The starting design is an antibody Fv modelled against a carboxymuconolactone decarboxylase family protein from Actinomycetes. Its heavy and light chains meet around a target loop and reach onto nearby helices.

Target sequence: MSDERRKRGMETMGRVYAWGTVPDLPGDYFDITASHLFGDIWNREGLSVRDRRLLLFGAIAALGEASVLPVQIDAALANDELSADQLREIAIFLTHYIGWPRGAAFNNLVEARISSHKGSGTQQEFPGPKS

Starting design: VH: QVQLQESGAELVRPGASVKLSCKASGYLSSDAFYNWVKQRPGQGLEWIGNIHAGSGKTNYNQKFKDKATLTVDKSSNTAYIQLSSPTSEDSAVYYCTRDEVSEIYWGQGTTLTVSA VL: DIQLTQSPALMSASPGEKVTMTCSASSSIYNVYWYQQKPRSSPKPWIYLAFVLASGVPARFSGSGSGTSYSLTISSMEAEDAATYYCQQGTRRSTTFGGGTKLELK

Modelled complex:
Amino acid sequence: MSDERRKRGMETMGRVYAWGTVPDLPGDYFDITASHLFGDIWNREGLSVRDRRLLLFGAIAALGEASVLPVQIDAALANDELSADQLREIAIFLTHYIGWPRGAAFNNLVEARISSHKGSGTQQEFPGPKS
Amino acid sequence: QVQLQESGAELVRPGASVKLSCKASGYLSSDAFYNWVKQRPGQGLEWIGNIHAGSGKTNYNQKFKDKATLTVDKSSNTAYIQLSSPTSEDSAVYYCTRDEVSEIYWGQGTTLTVSA
Amino acid sequence: DIQLTQSPALMSASPGEKVTMTCSASSSIYNVYWYQQKPRSSPKPWIYLAFVLASGVPARFSGSGSGTSYSLTISSMEAEDAATYYCQQGTRRSTTFGGGTKLELK
């Protein structure tokens, strides 16, 4: 029973991050992360993966933990959850609720990730960042 | 736990289309990707693209999008790469990988030689 | 696209020496994989997600790094460690390999 939930969680984690393979790690922290967070919470039907990612953008940006945001931005682009223009709209909107220092940090990450994915396998052309 | 068997070495003339295969066996998940990787003699690894084993959705390296076509046959668990209009630049070893949930598996590679 | 530069391209080490090779990215990366390839063999997964050793990899290997700079370290060189090592990064949408570091036994 827990093995099935954990396997589902690891599959979900791979989809949520748009990664190919997520190594199976020991320990209670990873077990809770894979089995509960990804196996159950991310798989609840009430919100889409995209909806949950939007909530996560808000929470992470507000906490000022910019180092984990690029993974989420990359995944949103790779999964076609959000367009480059929609990510820019998110940055504008969040800035007015979380303040300009953290909002500008988020915006800089959005533009950097859009630029780094230009010409990727998406076959979409993204606007370059303003500089 | 997963084994990948790639098709045998190929010798082709320039311009003659070629199709390489990669058959997976063992415990296979439905949410896995096949990747194709090119390696010319004495050179590094180049990612060509991938294909989802279940849906057949593809992603390509821009460099190879006009050269390679990836397909999958779900009933036989076999991935294919078709190379159009081969030239001497396409002479290489072509590796198939299968990115499973927690492990990445590599095939033995297929040597393609494009004779002048 | 994110460019990966591995350095040095070629190195040698005597048994017992500590070996460190690097993988540098043009932008921040997070899901870094390392592969070991011996002559006439396919690459083998070696390190997952920058830090996690693949099954069967000796404990003398470790991965480290963050942001744009990642490293593979061998705490004490052994003869069987002579191989070419590649780093890889990306998402399901697009992935790239570094140019490789060839490690020879001195």

Heavy CDR-H3 and all the light CDRs gather around the target loop from A18 to L25. Farther out, heavy D31 forms a salt bridge with target R15, while heavy K57 and light R93 pair with target D80. Numbering runs sequentially along each chain, without an antibody scheme. Binder residues are marked heavy or light, and the others belong to the target. All structures and changes in binding here are computed, and none has been measured.

Problem: Light R92, in CDR-L3, lies against target R15, A18 and W19 and hydrogen bonds to the backbone of A18 and W19. What does light R92->H do?

Solution: The variant is predicted to bind far worse, and the starting design remains the current lead. No reliable pose emerges, so the new contacts are unknown. A short, rigid histidine probably cannot match arginine's reach along the loop.

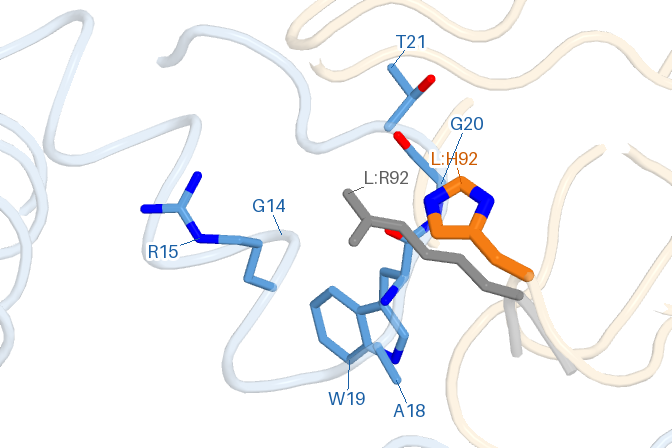
Light R92->H, laid onto the earlier design's pose near target R15, A18 and W19, with the old side chain gray, the new one orange and target residues blue. Here and below, any dashes link polar atoms that lie close in one sampled model; some don't hold up in repeat predictions, and the text doesn't count them.

Problem: Light Y30, in CDR-L1, rests on target P70 and V71, while light T95, in CDR-L3, has no lasting contact. How do light Y30->F and T95->Q fare together?

Solution: The pair is predicted to bind better and becomes the current lead. Light F30 keeps the same partners, and light Q95 makes no stable contact. Dropping a hydroxyl may suit this nonpolar patch, but neither substitution is tested alone, so neither can take the credit.

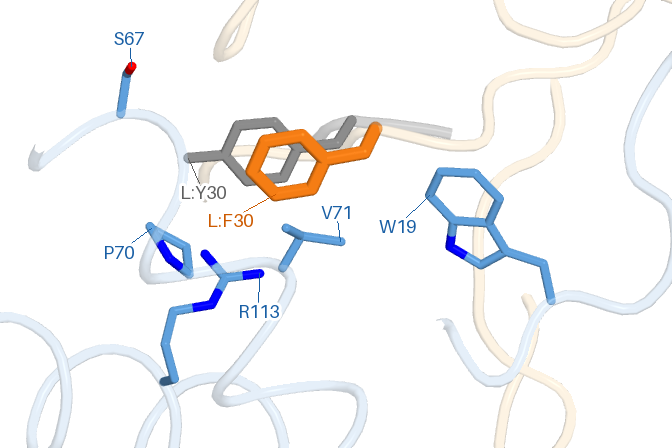
Light Y30->F beside target P70 and V71.

Problem: Heavy E100, in CDR-H3, hydrogen bonds through its backbone to target T21. What follows from the charge reversal heavy E100->R?

Solution: Predicted binding is far worse, and the substitution is dropped. The variant has no dependable pose. Arginine could make the same backbone bond, so that contact does not explain the result; the new charge or bulk may unsettle CDR-H3.

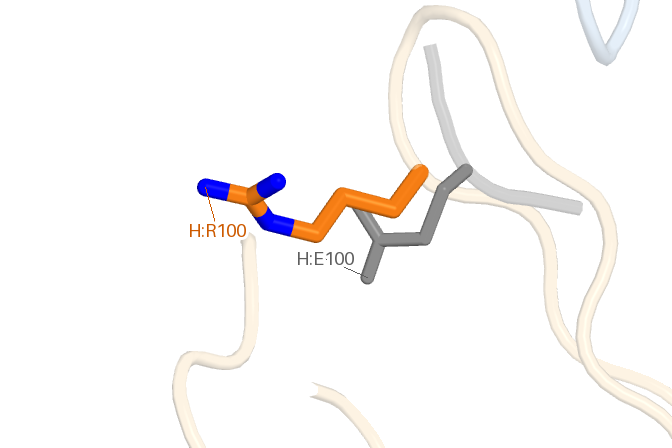
Heavy E100->R, with no target residue close enough to be drawn.

Problem: Heavy S102, in CDR-H3, only grazes target M10 and the stretch from T21 to D24. What comes of adding a methyl group with heavy S102->T?

Solution: This design is predicted to bind better and takes over as the current lead. Heavy T102 settles against D24, although light R93 loses a hydrogen bond to the A78 backbone. The branched side chain plausibly fills space that serine leaves open, while retaining a hydroxyl.

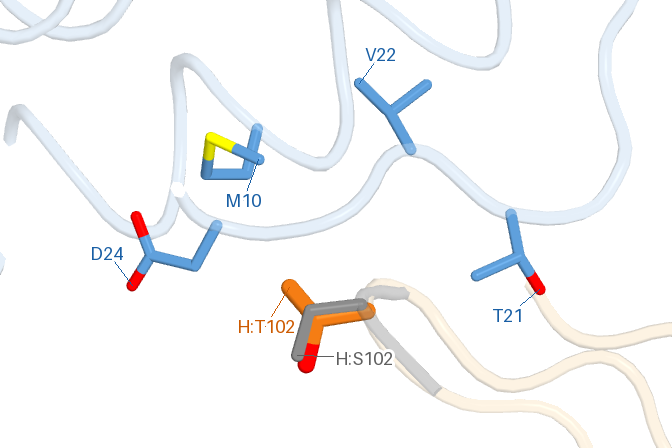
Heavy S102->T among target M10, T21, V22 and D24.

Problem: Light L49, in CDR-L2, sits against target W19 and P23. How does light L49->F compare?

Solution: It is predicted to bind better, and light F49 is carried forward. The partners are unchanged, but an aromatic face probably fits the tryptophan and proline rings more closely. Heavy T102 now also reaches M10 and V22, and light N31 gains a hydrogen bond to the T21 backbone. Meanwhile, heavy E100 loses its bond to T21, and light Y48 leaves T21 and P23.

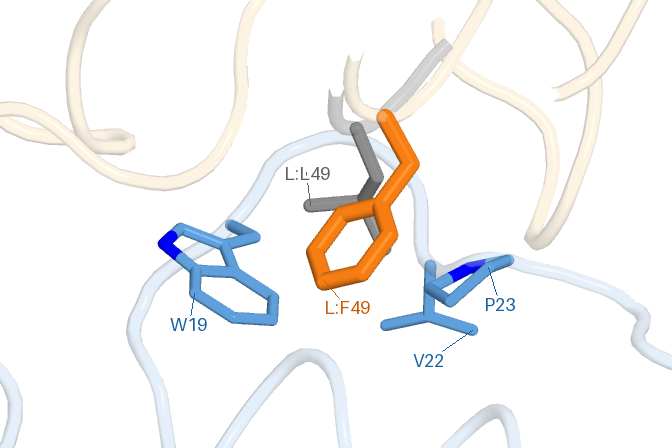
Light L49->F next to target W19, V22 and P23.

Problem: Heavy V101, in CDR-H3, leans on target M10 and E11 and shares a backbone hydrogen bond with V22. What is the effect of heavy V101->L?

Solution: Predicted binding is about the same, so valine stays. Leucine preserves all those contacts, while heavy D99 picks up T21 and heavy T102 lets go of M10. Either aliphatic side chain seems adequate here.

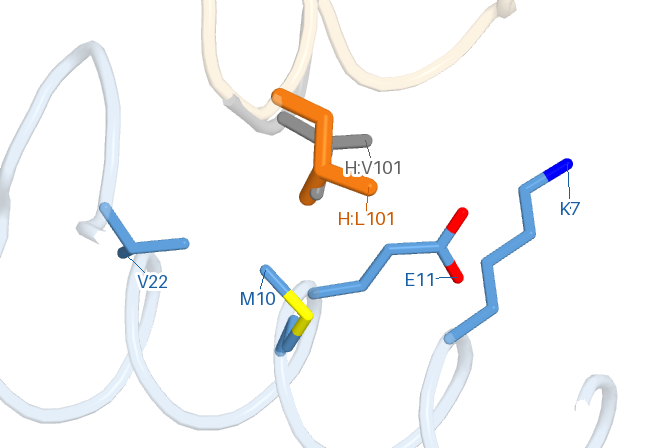
Heavy V101->L near target M10, E11 and V22.

Problem: Light N31, in CDR-L1, touches target W19 and hydrogen bonds to the T21 backbone. What happens with light N31->I?

Solution: The model predicts worse binding, and the current lead stands. Isoleucine still touches W19, but its side chain cannot hydrogen bond. Light F49 also shifts from W19 toward T21 and V22. The missing polar link is a likely cost, perhaps compounded by that shift.

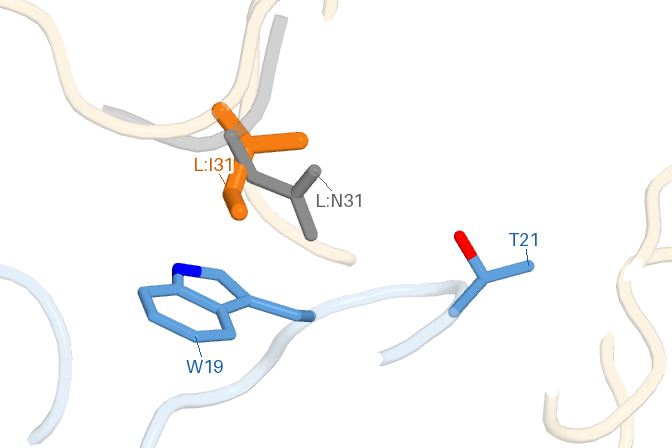
Light N31->I beside target W19 and T21.

Problem: Light V52, in CDR-L2, by now only brushes target P23 and L25. Where does the longer side chain of light V52->M leave the design?

Solution: The prediction hardly moves, and the substitution is not kept. Methionine lies across P23, D24 and L25, but heavy T102 loses M10 and V22. The gain and loss may cancel.

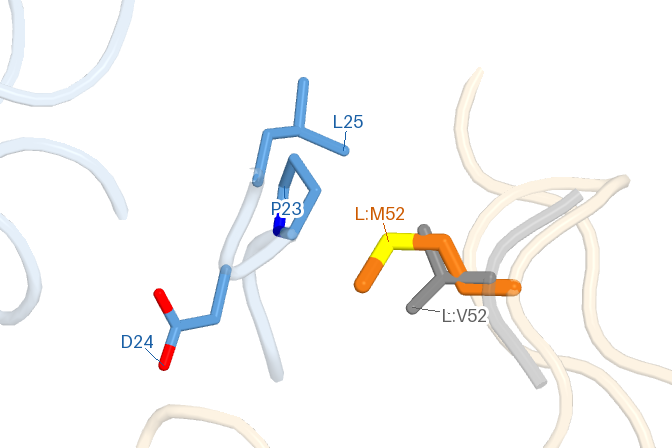
Light V52->M along target P23, D24 and L25.

Problem: Heavy I104, in CDR-H3, rests against target T21. What does this round's heavy I104->F bring?

Solution: It is predicted to bind worse, so isoleucine remains. The ring touches G20 as well as T21, and light F49 gains T21 and V22. However, light N31 and Y33 lose their hydrogen bonds to the T21 backbone, and heavy T102 loses V22. The extra bulk probably nudges the target loop out of its seat.

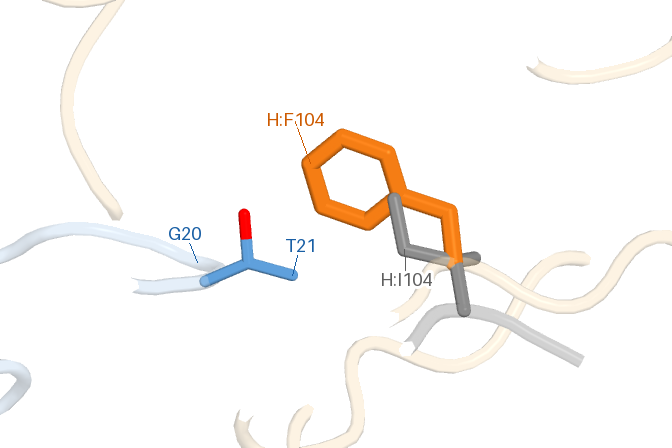
Heavy I104->F against target G20 and T21.

Problem: Heavy Y27, in CDR-H1, hydrogen bonds to target K7 in the starting design but only skims it in the current lead. Does heavy Y27->W matter?

Solution: Predicted binding is essentially unchanged, and tyrosine is retained. Tryptophan finds no lasting partner, which suggests that this position lies at the fringe of the interface.

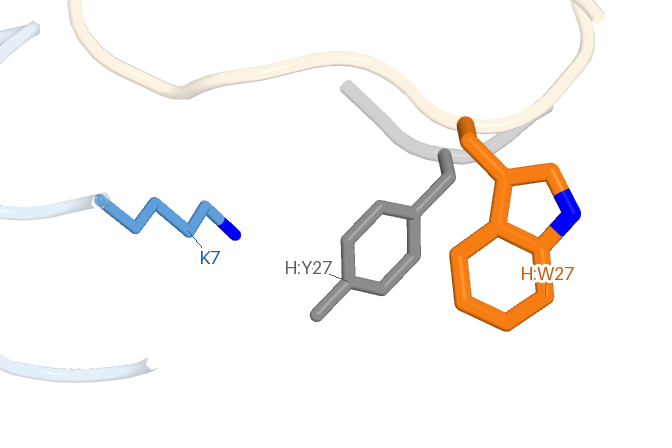
Heavy Y27->W near target K7.

Problem: Light Y33, in CDR-L1, hydrogen bonds to target T21, including its backbone. Light R93, in CDR-L3, now bonds to the backbone of L77 and A78, rests on A78 and forms a salt bridge with D80. What do light Y33->T and R93->K do together?

Solution: The pair is predicted to bind about as well as the current lead and is not adopted. Light T33 has no stable contact. Light K93 gives up the backbone bonds but keeps A78 and the salt bridge. The lost bonds appear dispensable, although opposing effects of the substitutions cannot be excluded.

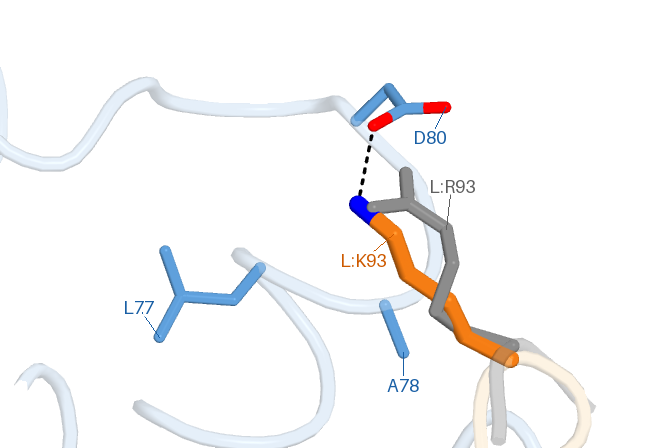
Light R93->K beside target L77, A78 and D80.

Problem: Light Y33 therefore still has its hydrogen bonds to target T21. What about light Y33->K alone?

Solution: No real change in binding is predicted, and the current lead holds. Lysine makes only glancing contact with T21. The tyrosine's bonds may be worth little more than the bonds to water they replace.

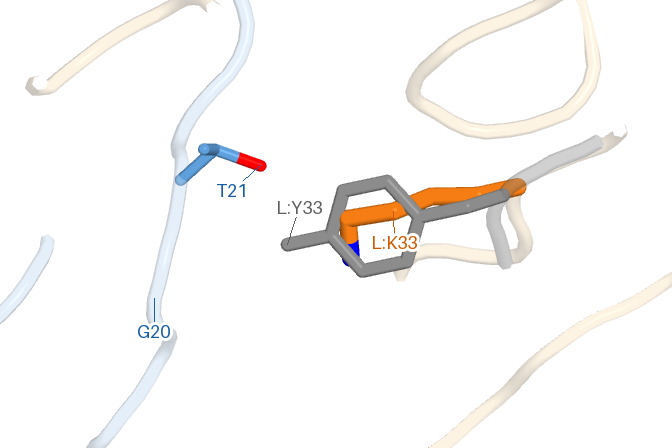
Light Y33->K near target G20 and T21.

Problem: Heavy Y27 has only its faint contact with target K7. What results from removing the hydroxyl with heavy Y27->F?

Solution: Binding is predicted to stay level, so the substitution is set aside. Like tryptophan, phenylalanine makes no persistent contact, and the choice of ring seems unimportant.

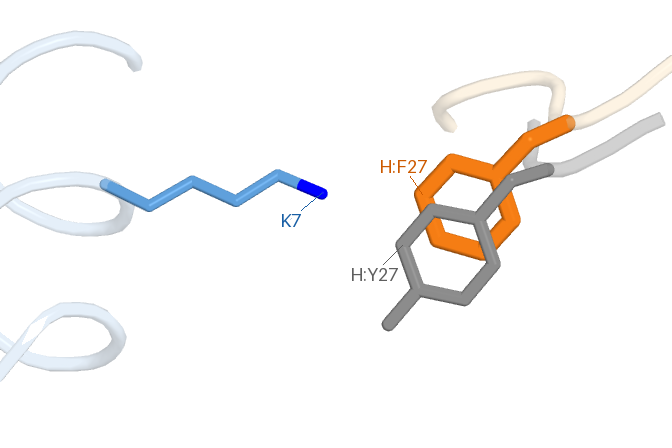
Heavy Y27->F near target K7.

Problem: Light F30 covers target P70 and V71, and light R92 runs along R15, A18 and W19, bonding to the loop's backbone. How does the design respond to light F30->W with R92->K?

Solution: It is predicted to bind far worse, and both substitutions are discarded. Light W30 keeps its partners and adds W19. Light K92 holds only A18, losing R15 and W19, including the bond to the W19 backbone. Heavy T102 also loses V22, and light I2 loses H117. Given the histidine result, the missing arginine is the likelier cause, but the tryptophan may contribute.

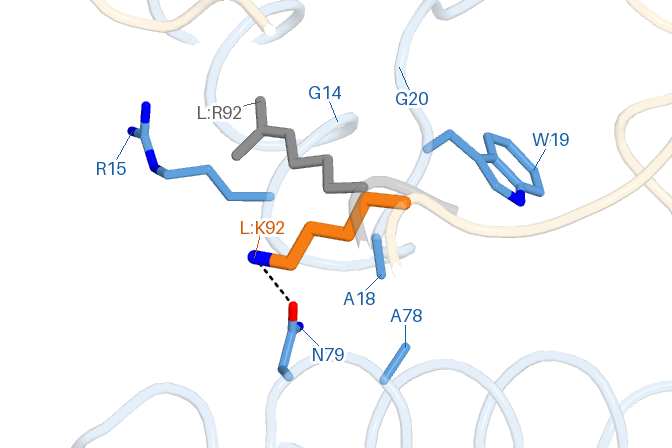
Light R92->K near target R15, A18 and W19.

Problem: Light Y33 offers target T21 a hydrogen-bonding hydroxyl. What changes with the nonpolar substitution light Y33->M?

Solution: The predicted effect is negligible, and tyrosine stays. Methionine scarcely reaches T21. With polar, charged and nonpolar replacements all tolerated, this position probably contributes little.

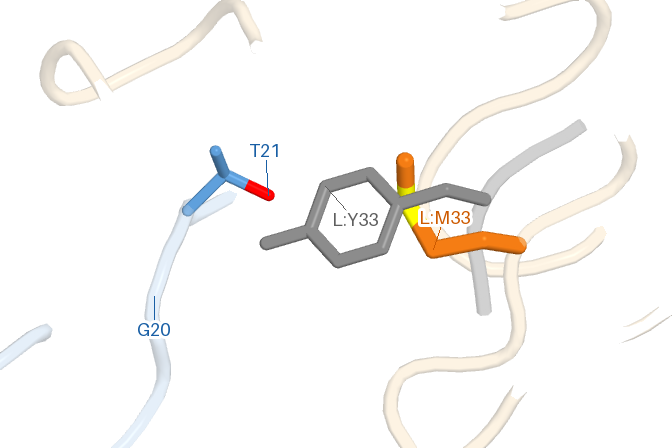
Light Y33->M near target G20 and T21.

Problem: Light F49 spans target W19 and P23. What is the outcome of light F49->T?

Solution: This variant is predicted to bind worse, and phenylalanine is kept. Threonine touches P23 but not W19, and heavy T102 slips off V22. Together with the leucine comparison, this suggests the site rewards a broad nonpolar surface that covers both rings.

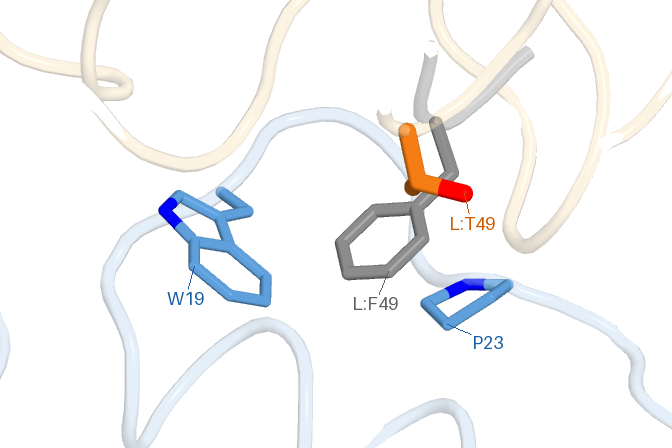
Light F49->T beside target W19 and P23.

Problem: Light N31 contacts target W19 and bonds to the T21 backbone. How does light N31->Y fare?

Solution: Worse binding is predicted, so asparagine remains. Tyrosine touches W19 but makes no bond to T21. Light F30 gains D74 and light F49 gains T21 and V22, while heavy T102 loses V22 and light Y33 its bond to the T21 backbone. As with isoleucine, added packing apparently cannot replace a small, well-placed amide.

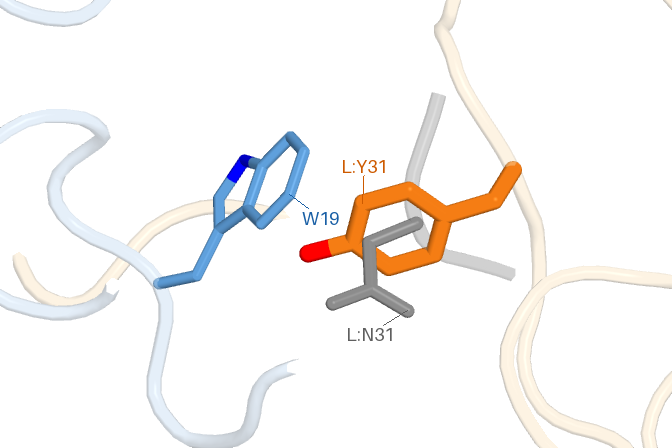
Light N31->Y beside target W19, with the old binder laid onto the new pose.

The best design overall carries heavy S102->T and light Y30->F, L49->F and T95->Q. It is predicted to bind far better than the start, with a confidently modelled interface.

Final design: VH: QVQLQESGAELVRPGASVKLSCKASGYLSSDAFYNWVKQRPGQGLEWIGNIHAGSGKTNYNQKFKDKATLTVDKSSNTAYIQLSSPTSEDSAVYYCTRDEVTEIYWGQGTTLTVSA VL: DIQLTQSPALMSASPGEKVTMTCSASSSIFNVYWYQQKPRSSPKPWIYFAFVLASGVPARFSGSGSGTSYSLTISSMEAEDAATYYCQQGTRRSQTFGGGTKLELK

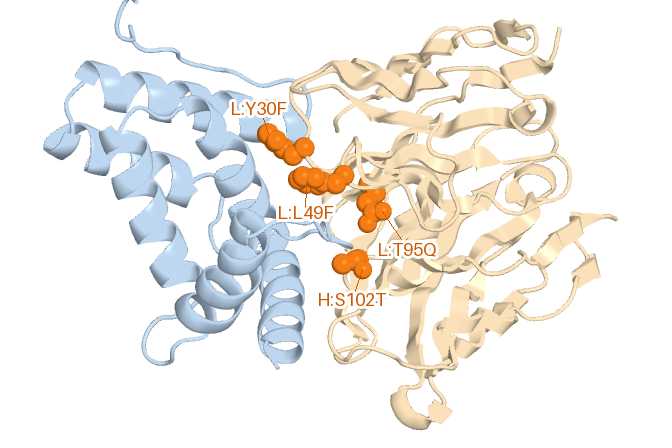
The whole final complex, with the target pale blue, the binder pale orange and side chains that differ from the start as orange spheres.

For this target, the predictions favor a close fit around the loop from A18 to L25. They point to arginine at light 92 along R15, A18 and W19, an aromatic ring at light 49 over W19 and P23, and asparagine at light 31 to bond with the T21 backbone. On the heavy side, they favor threonine at 102 against M10, V22 and D24, with aliphatic residues at 101 and 104. Phenylalanine at light 30 suits P70 and V71, though its gain is only seen alongside light Q95. The salt bridges to R15 and D80 persist, but their worth is untested.

Heavy 27 and light 33 and 52 are indifferent to the substitutions tried, and lysine appears acceptable at light 93. The predictions argue against replacing light R92, putting arginine at heavy 100, shrinking light 49, or crowding the loop with larger side chains at light 31 and heavy 104.